Client: My target is a DUF3168 domain-containing protein from Bacillota: MTLKEIRDWLKPKVPGIGNAYIGRTDPAKEKSICVYGRASSPDTIAVGGLANTSTATKGISILVQWSKDPDAAEVKAKSIYDIFKGTHAVINGTECFFNMLNNEPVPVGINDKDIYEYVIDLNIVYKRG

My starting minibinder is: NNFSADQLAMLELLILFLADQVEQYGSFEIVPEYAPYLEGLSEEDRKWFYEELRKEVEARRAR

Predicted structure:
Amino acid sequence: MTLKEIRDWLKPKVPGIGNAYIGRTDPAKEKSICVYGRASSPDTIAVGGLANTSTATKGISILVQWSKDPDAAEVKAKSIYDIFKGTHAVINGTECFFNMLNNEPVPVGINDKDIYEYVIDLNIVYKRG
Amino acid sequence: NNFSADQLAMLELLILFLADQVEQYGSFEIVPEYAPYLEGLSEEDRKWFYEELRKEVEARRAR
């Protein structure tokens, strides 16, 4: 499962979205999200263990770079969080569910262009092919 | 049990994931991050879920 597949699945589910980036963002762009790979714990990756398991886990982070209005940014971050929480999905033909690593989006401050930013950290659990 | 096809697929995937956790770490338990997937299940459906999980773990140990 790739970051491109995840971004392409996510983008149409976000009302009013402008840009959906992978790996980097334009800090001046409101109504934007960015999908990052997140380092997994070494205890989820073992020689032969992943080949012998029925599921795999991909760690990701979603940066939500939505608005210069703090209330609008928070509301949108929560709505994007709720796209994942408790959801069973099929991403590019692969069944998955999402383990949210925090109870809510994490505020990470204001960027250099006065846009409020939130991070949503999660693991995607998917069936091995 | 009267699961939709989507609910059944989700629960089966969660069973496989938790069985993987038991194989790797020696135990299974429902931590808060999995609770959303079990919300709304009746007591009978939760009983089915834990029994299917137990069966999957036992089948793997017999391999």

Consultant: Every structure and binding effect here is computed rather than measured.

Client: In the binder's first helix, Leu13 packs against the target's Glu95, Cys96, Phe97 and Lys127, and Phe17 against its Phe97 and Val125. Which direction does predicted binding move with L13I+F17I?

Consultant: Downward, with no reliable placement on the target. Isoleucine branches close to the backbone and may fit these strand residues poorly, though either mutation could be responsible.

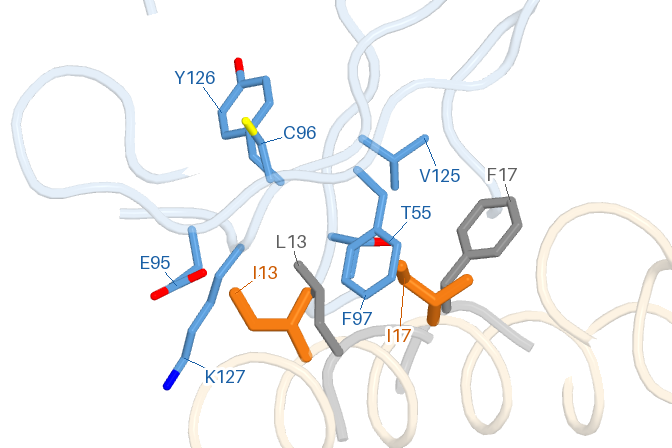
L13I+F17I near the target's Glu95, Phe97, Val125 and Lys127, with old side chains gray, new ones orange and target residues blue. Dashes in these pictures mark polar contacts in a single prediction; some don't hold up in repeat predictions, and the text doesn't count them.

Client: Does F17E alone, replacing that ring against the target's Phe97 and Val125, weaken the modelled interaction?

Consultant: Yes, it weakens it, and the docking becomes uncertain. A charged carboxylate is probably a poor substitute for a ring on this hydrophobic patch.

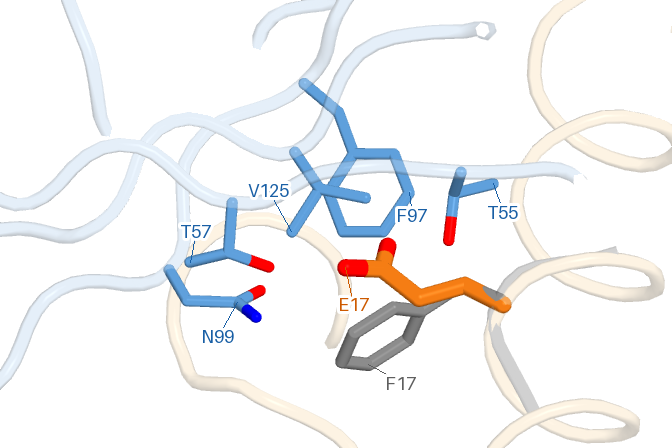
F17E laid onto the earlier pose, near the target's Phe97, Asn99 and Val125.

Client: Tyr37, in the binder's second helix, has no consistent target contact. Tell me whether the Y37N variant gains or loses predicted affinity.

Consultant: Neither; it is about the same. Asn37 grazes the target's Gly86 and Phe97, while binder Leu13 loses contact with target Glu95. The tyrosine seems to contribute little here, and the starting design stays.

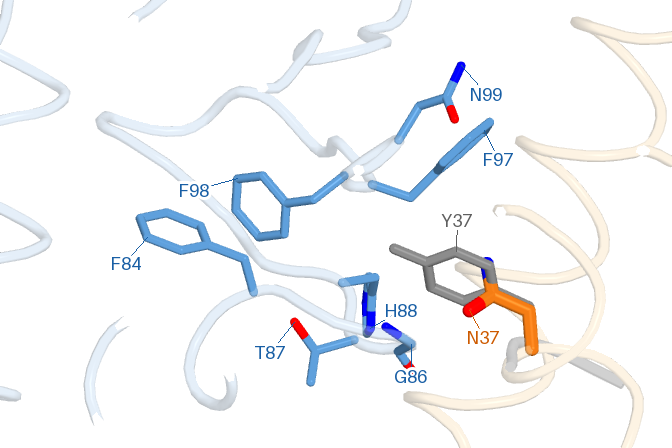
Y37N near the target's Gly86, His88 and Phe97.

Client: Binder Leu13 lies against the target's Glu95 to Phe97 and Lys127, while Tyr25, on the same helix, makes no steady contact. So if I introduce L13E+Y25H, does predicted binding go down?

Consultant: Yes, it drops, and no convincing bound arrangement emerges. I suspect the loss of leucine's packing and a new negative charge near the target's Glu95, but Y25H may contribute.

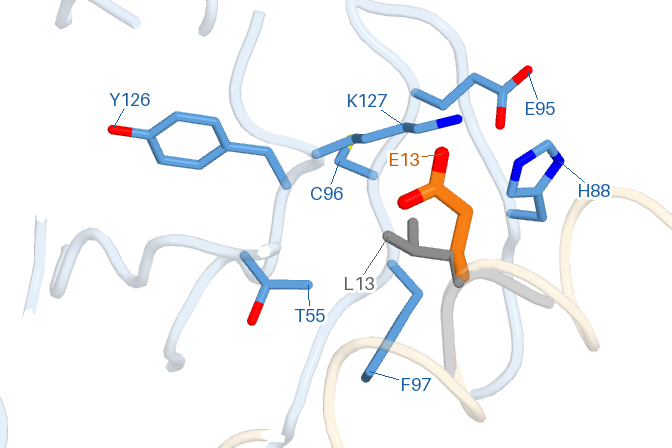
L13E laid onto the earlier pose, near the target's Glu95, Phe97 and Lys127.

Client: In the first helix, Met10 touches the target's His88, and Phe17 its Phe97 and Val125. Which way does computed binding move with M10F+F17Y?

Consultant: Upward, making this the best design so far. Binder Phe10 packs against both His88 and Phe97 of the target. Tyr17 keeps the old ring's contacts and adds a hydrogen bond to target Asn99. Broader aromatic packing and the added hydroxyl could both help; their shares can't be separated. Both mutations carry forward.

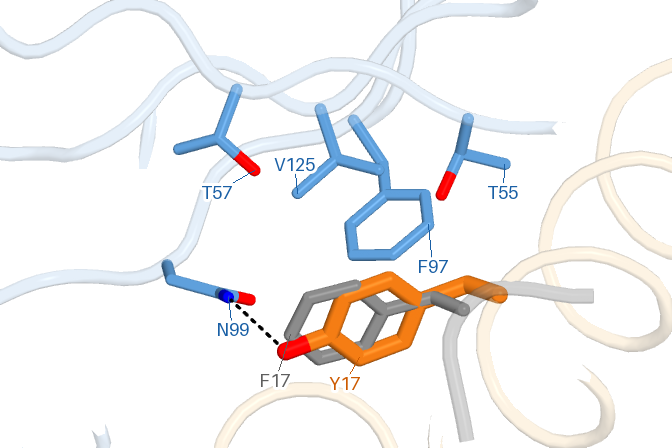
F17Y near the target's Phe97, Asn99 and Val125.

Client: Binder Leu13 now touches the target's Tyr126 as well as Glu95, Cys96, Phe97 and Lys127. Does L13F weaken the predicted interaction?

Consultant: Yes, it does, although Phe13 keeps those neighbors and reaches the target's Thr55 and Val125. Contacts shift elsewhere: binder Tyr34 leaves target Gly86, while binder Tyr37 hydrogen-bonds to that glycine's backbone. The larger ring may disturb how the helices sit. Touching more residues need not mean fitting better.

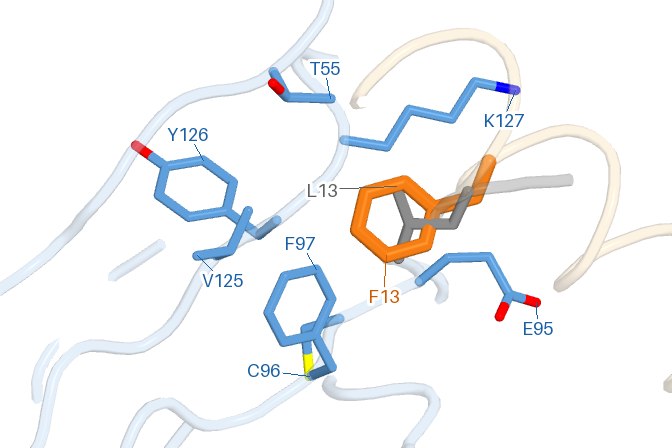
L13F near the target's Thr55, Phe97, Val125 and Lys127.

Client: Gln24, farther along the first helix, only brushes the target's Thr53. Tell me whether Q24M gains or loses modelled affinity.

Consultant: It gains affinity and joins the best design so far. Met24 rests against the target's Ala46 and Thr53. A flexible, nonpolar side chain probably suits their methyl groups better than glutamine's polar amide.

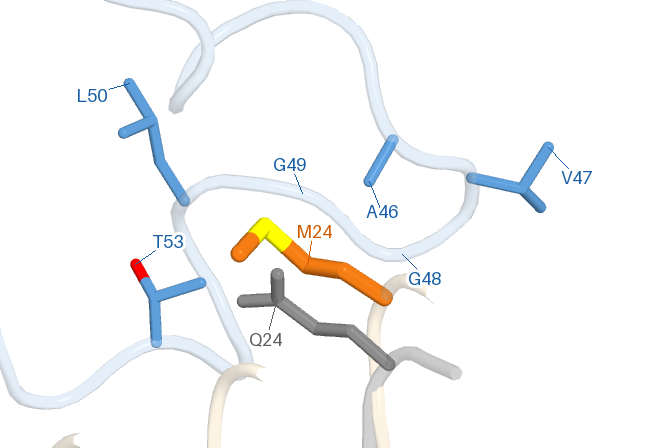
Q24M near the target's Ala46, Leu50 and Thr53.

Client: Binder Leu13 still sits among the target's Glu95 to Phe97, Tyr126 and Lys127. If I introduce L13R, does predicted binding go down?

Consultant: Yes, sharply, leaving no dependable pose. Arginine could in principle pair with the target's Glu95, but Lys127 is also close, and this site seems to need compact hydrophobic packing.

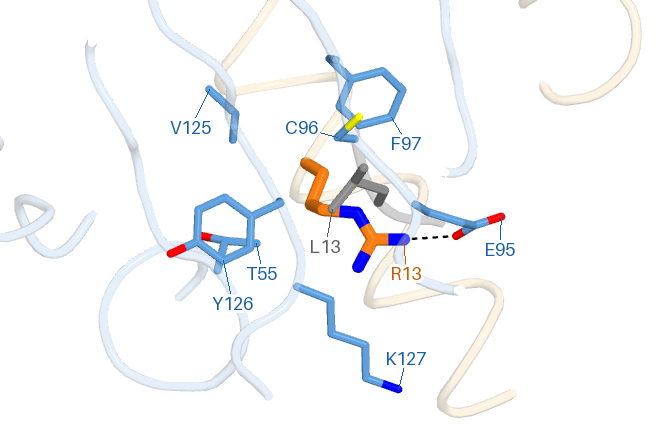
L13R near the target's Glu95, Phe97 and Lys127.

Client: Binder Phe10 contacts the target's His88 and Phe97, and Glu33, in the second helix, its Met100. Which direction does computed binding take with F10Y+E33R?

Consultant: Steeply downward. Tyr10 keeps the ring's contacts and adds target Gly86, but Arg33 finds no steady partner. Binder Tyr34 loses its packing on target Gly86 and its hydrogen bond to the Thr87 backbone, though binder Tyr37 gains one to target Asn99. Either the hydroxyl or the charge reversal might unsettle the second helix.

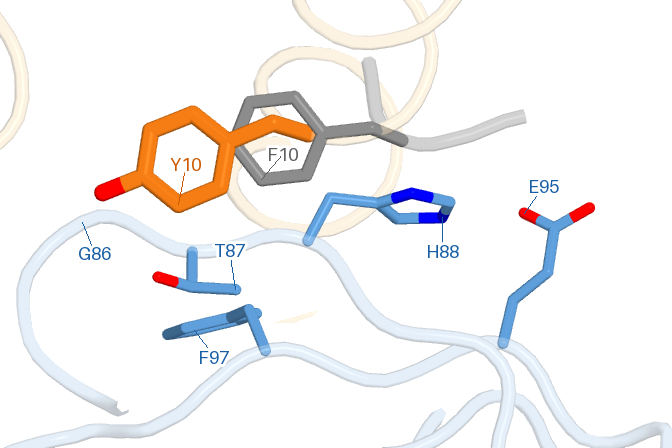
F10Y near the target's Gly86, His88 and Phe97.

Client: Binder Leu14 leans on the target's Phe97, which Phe10 touches along with His88. Does F10Y+L14W weaken the modelled interaction?

Consultant: Yes, greatly. Trp14 still meets the target's Phe97, but Tyr10 retains only His88, and binder Glu33 leaves target Met100. Tryptophan may crowd its neighbor. F10Y appears in both of these large losses, which makes it suspect without isolating it.

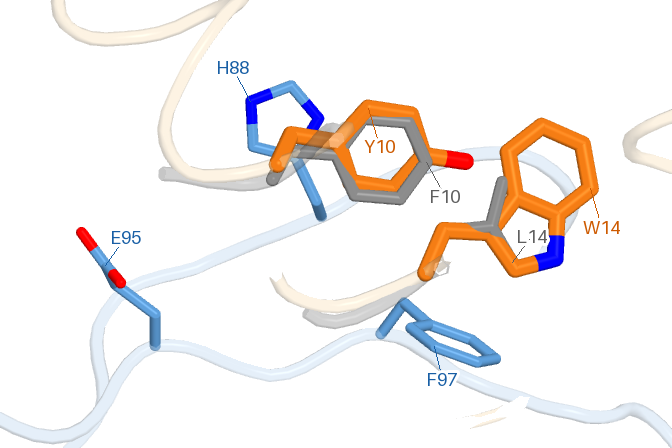
F10Y+L14W near the target's His88, Glu95 and Phe97.

Client: Leu16, in the first helix, packs against the target's Ser54 and Lys127, and binder loop residue Val31 skims its Phe97 and Asn99. Tell me whether L16G+V31Y gains or loses predicted affinity.

Consultant: It loses affinity. Gly16 offers only a backbone hydrogen bond to target Ser54, and Tyr31 has no lasting contact. Binder Tyr34 again lets go of the target's Gly86 and Thr87 backbone. Glycine removes packing and tends to destabilize helices, though the bulkier loop residue could also matter.

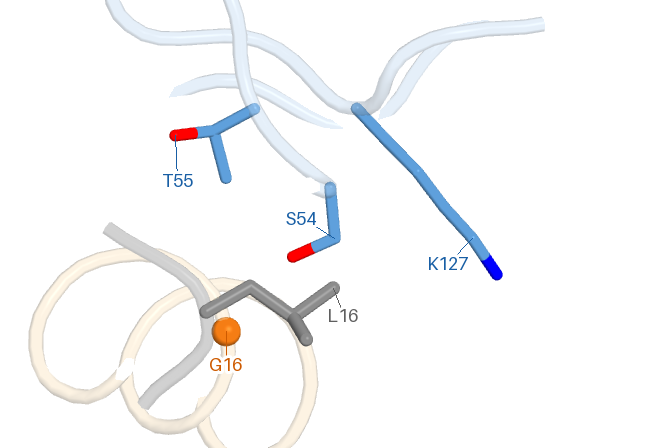
L16G near the target's Ser54, Thr55 and Lys127.

Client: Binder Tyr37 now lightly touches the target's His88. So with Y37R, does computed binding go down?

Consultant: Yes, it falls. Arg37 hydrogen-bonds to the backbone of target Gly86, and binder Glu33 to that of target Met100, while binder Leu13 loses target Tyr126. These contacts don't clearly explain the decline.

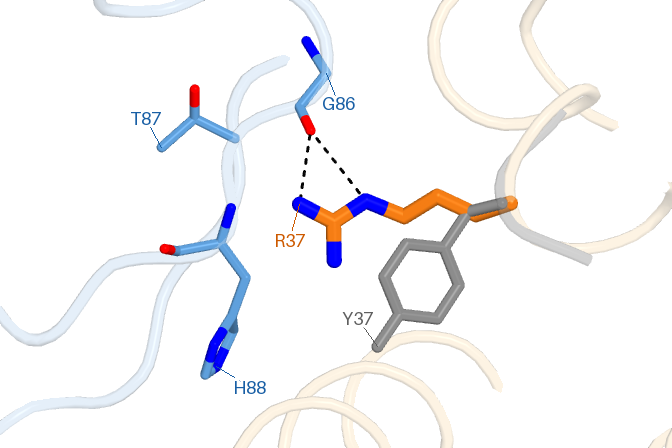
Y37R near the target's Gly86, Thr87 and His88.

Client: Binder Leu13 nestles against the target's Glu95 to Phe97, Tyr126 and Lys127, and Glu33 against its Met100. Where does predicted binding move with L13K+E33Q?

Consultant: Far downward, with no trustworthy placement. E33Q may play a part, but the result resembles L13R, suggesting again that charge is unwelcome at position 13.

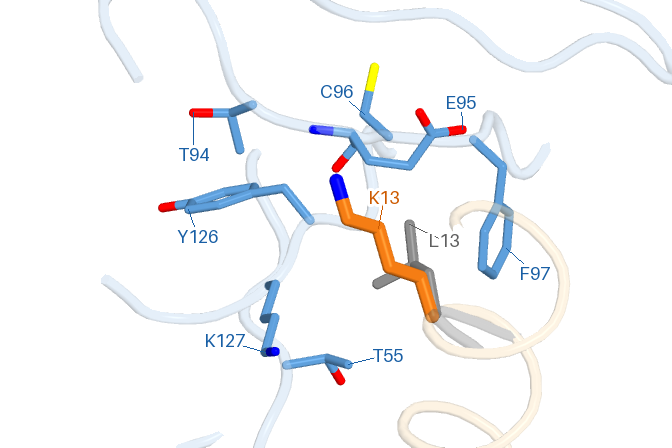
L13K laid onto the earlier pose, near the target's Glu95, Phe97 and Lys127.

Client: In the first helix, Ala9 touches the target's Glu95, and Leu16 its Ser54 and Lys127. Does A9I+L16S weaken the computed interaction?

Consultant: Yes, by a wide margin. Ile9 still touches target Glu95. Ser16 hydrogen-bonds to target Lys127, and binder Asp20 gains a hydrogen bond to target Ser54. Such bonds compete with water and may not repay leucine's lost packing, although isoleucine's bulk could also hurt.

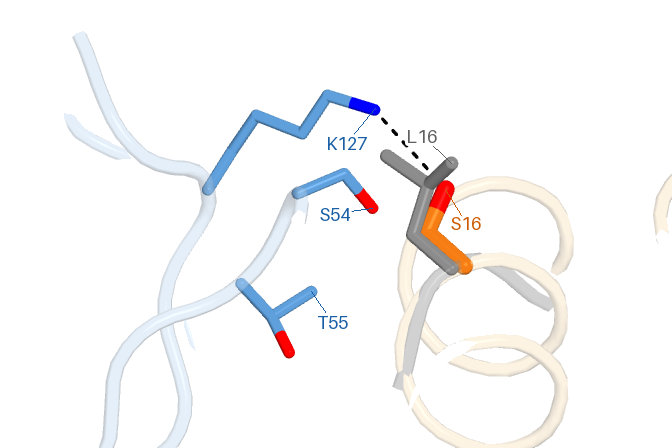
L16S near the target's Ser54, Thr55 and Lys127.

Client: Binder Val31 just reaches the target's Phe97 and Asn99, and Pro36, in the second helix, has no regular contact. Tell me whether V31A+P36E gains or loses expected affinity.

Consultant: It gains, and both mutations enter the best design so far. Ala31 only grazes target Asn99, and Glu36 has no steady partner, so the effect looks indirect. Binder Glu33 trades target Met100 for Gly86, and binder Tyr34 trades packing on target Thr87 for Phe98. A smaller loop residue or the removal of proline may let the second helix settle better.

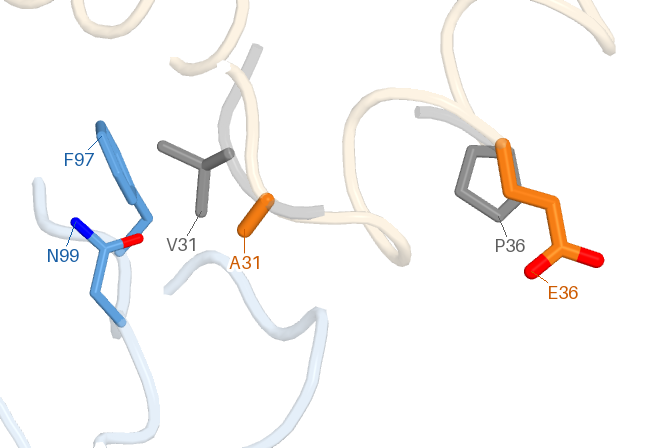
V31A+P36E, with the target's Phe97 and Asn99.

Client: Binder Leu16 still rests on the target's Ser54 and Lys127, and Ala31 brushes its Asn99. If I introduce L16F+A31G, does predicted binding go down?

Consultant: Yes, it drops heavily. Phe16 makes only glancing contact with the target's Ser54 and Thr55, and Gly31 has no steady contact. Binder Asp20 loses packing on target Ser54, and binder Glu33 on target Lys85. The ring may fit badly, or glycine may loosen the loop.

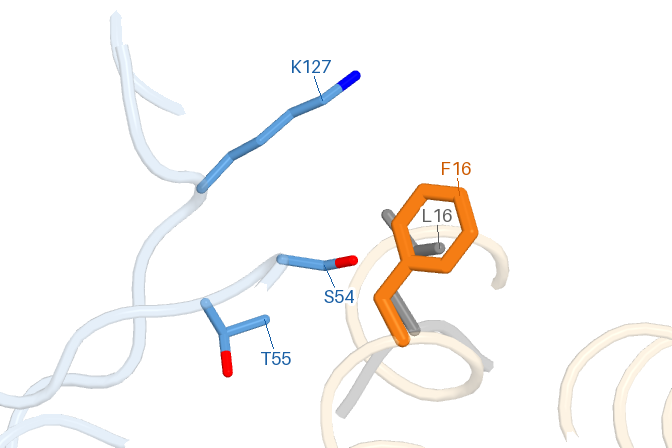
L16F near the target's Ser54, Thr55 and Lys127.

Client: Which design comes out best overall?

Consultant: The one carrying M10F+F17Y+Q24M+V31A+P36E. It is predicted to bind far better than the start, with a confidently modelled interface: NNFSADQLAFLELLILYLADQVEMYGSFEIAPEYAEYLEGLSEEDRKWFYEELRKEVEARRAR

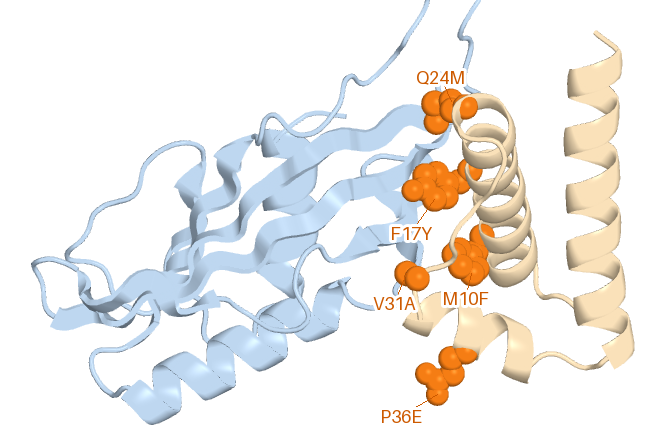
The whole final complex, target pale blue and binder pale orange, with side chains that differ from the start as orange spheres.

Client: What does this target want from a binder?

Consultant: The predictions favor hydrophobic cover for its strands around Phe97, supplied by binder Phe10, Leu13, Leu14, Tyr17 and Tyr34. At position 13 they favor leucine: phenylalanine and arginine each fare worse alone, as does every paired replacement. Position 17 appears to want a ring, with tyrosine also bonding to target Asn99. Leucine is preferred at 16, against target Ser54 and Lys127, though its replacements all came with another mutation.

Around that core, they favor nonpolar Met24 against target Thr53, and Ala31 together with Glu36. The best model also retains hydrogen bonds from binder Asp20 to target Ser54 and Thr55, from binder Arg60 to Ser54, and from binder Tyr34 to the backbone of target Thr87 and Phe98, although those binder positions were never varied.

They disfavor charge at 13, glutamate at 17 and arginine at 37, and, less certainly, tyrosine at 10, tryptophan at 14 and trading leucine's packing at 16 for hydrogen bonds.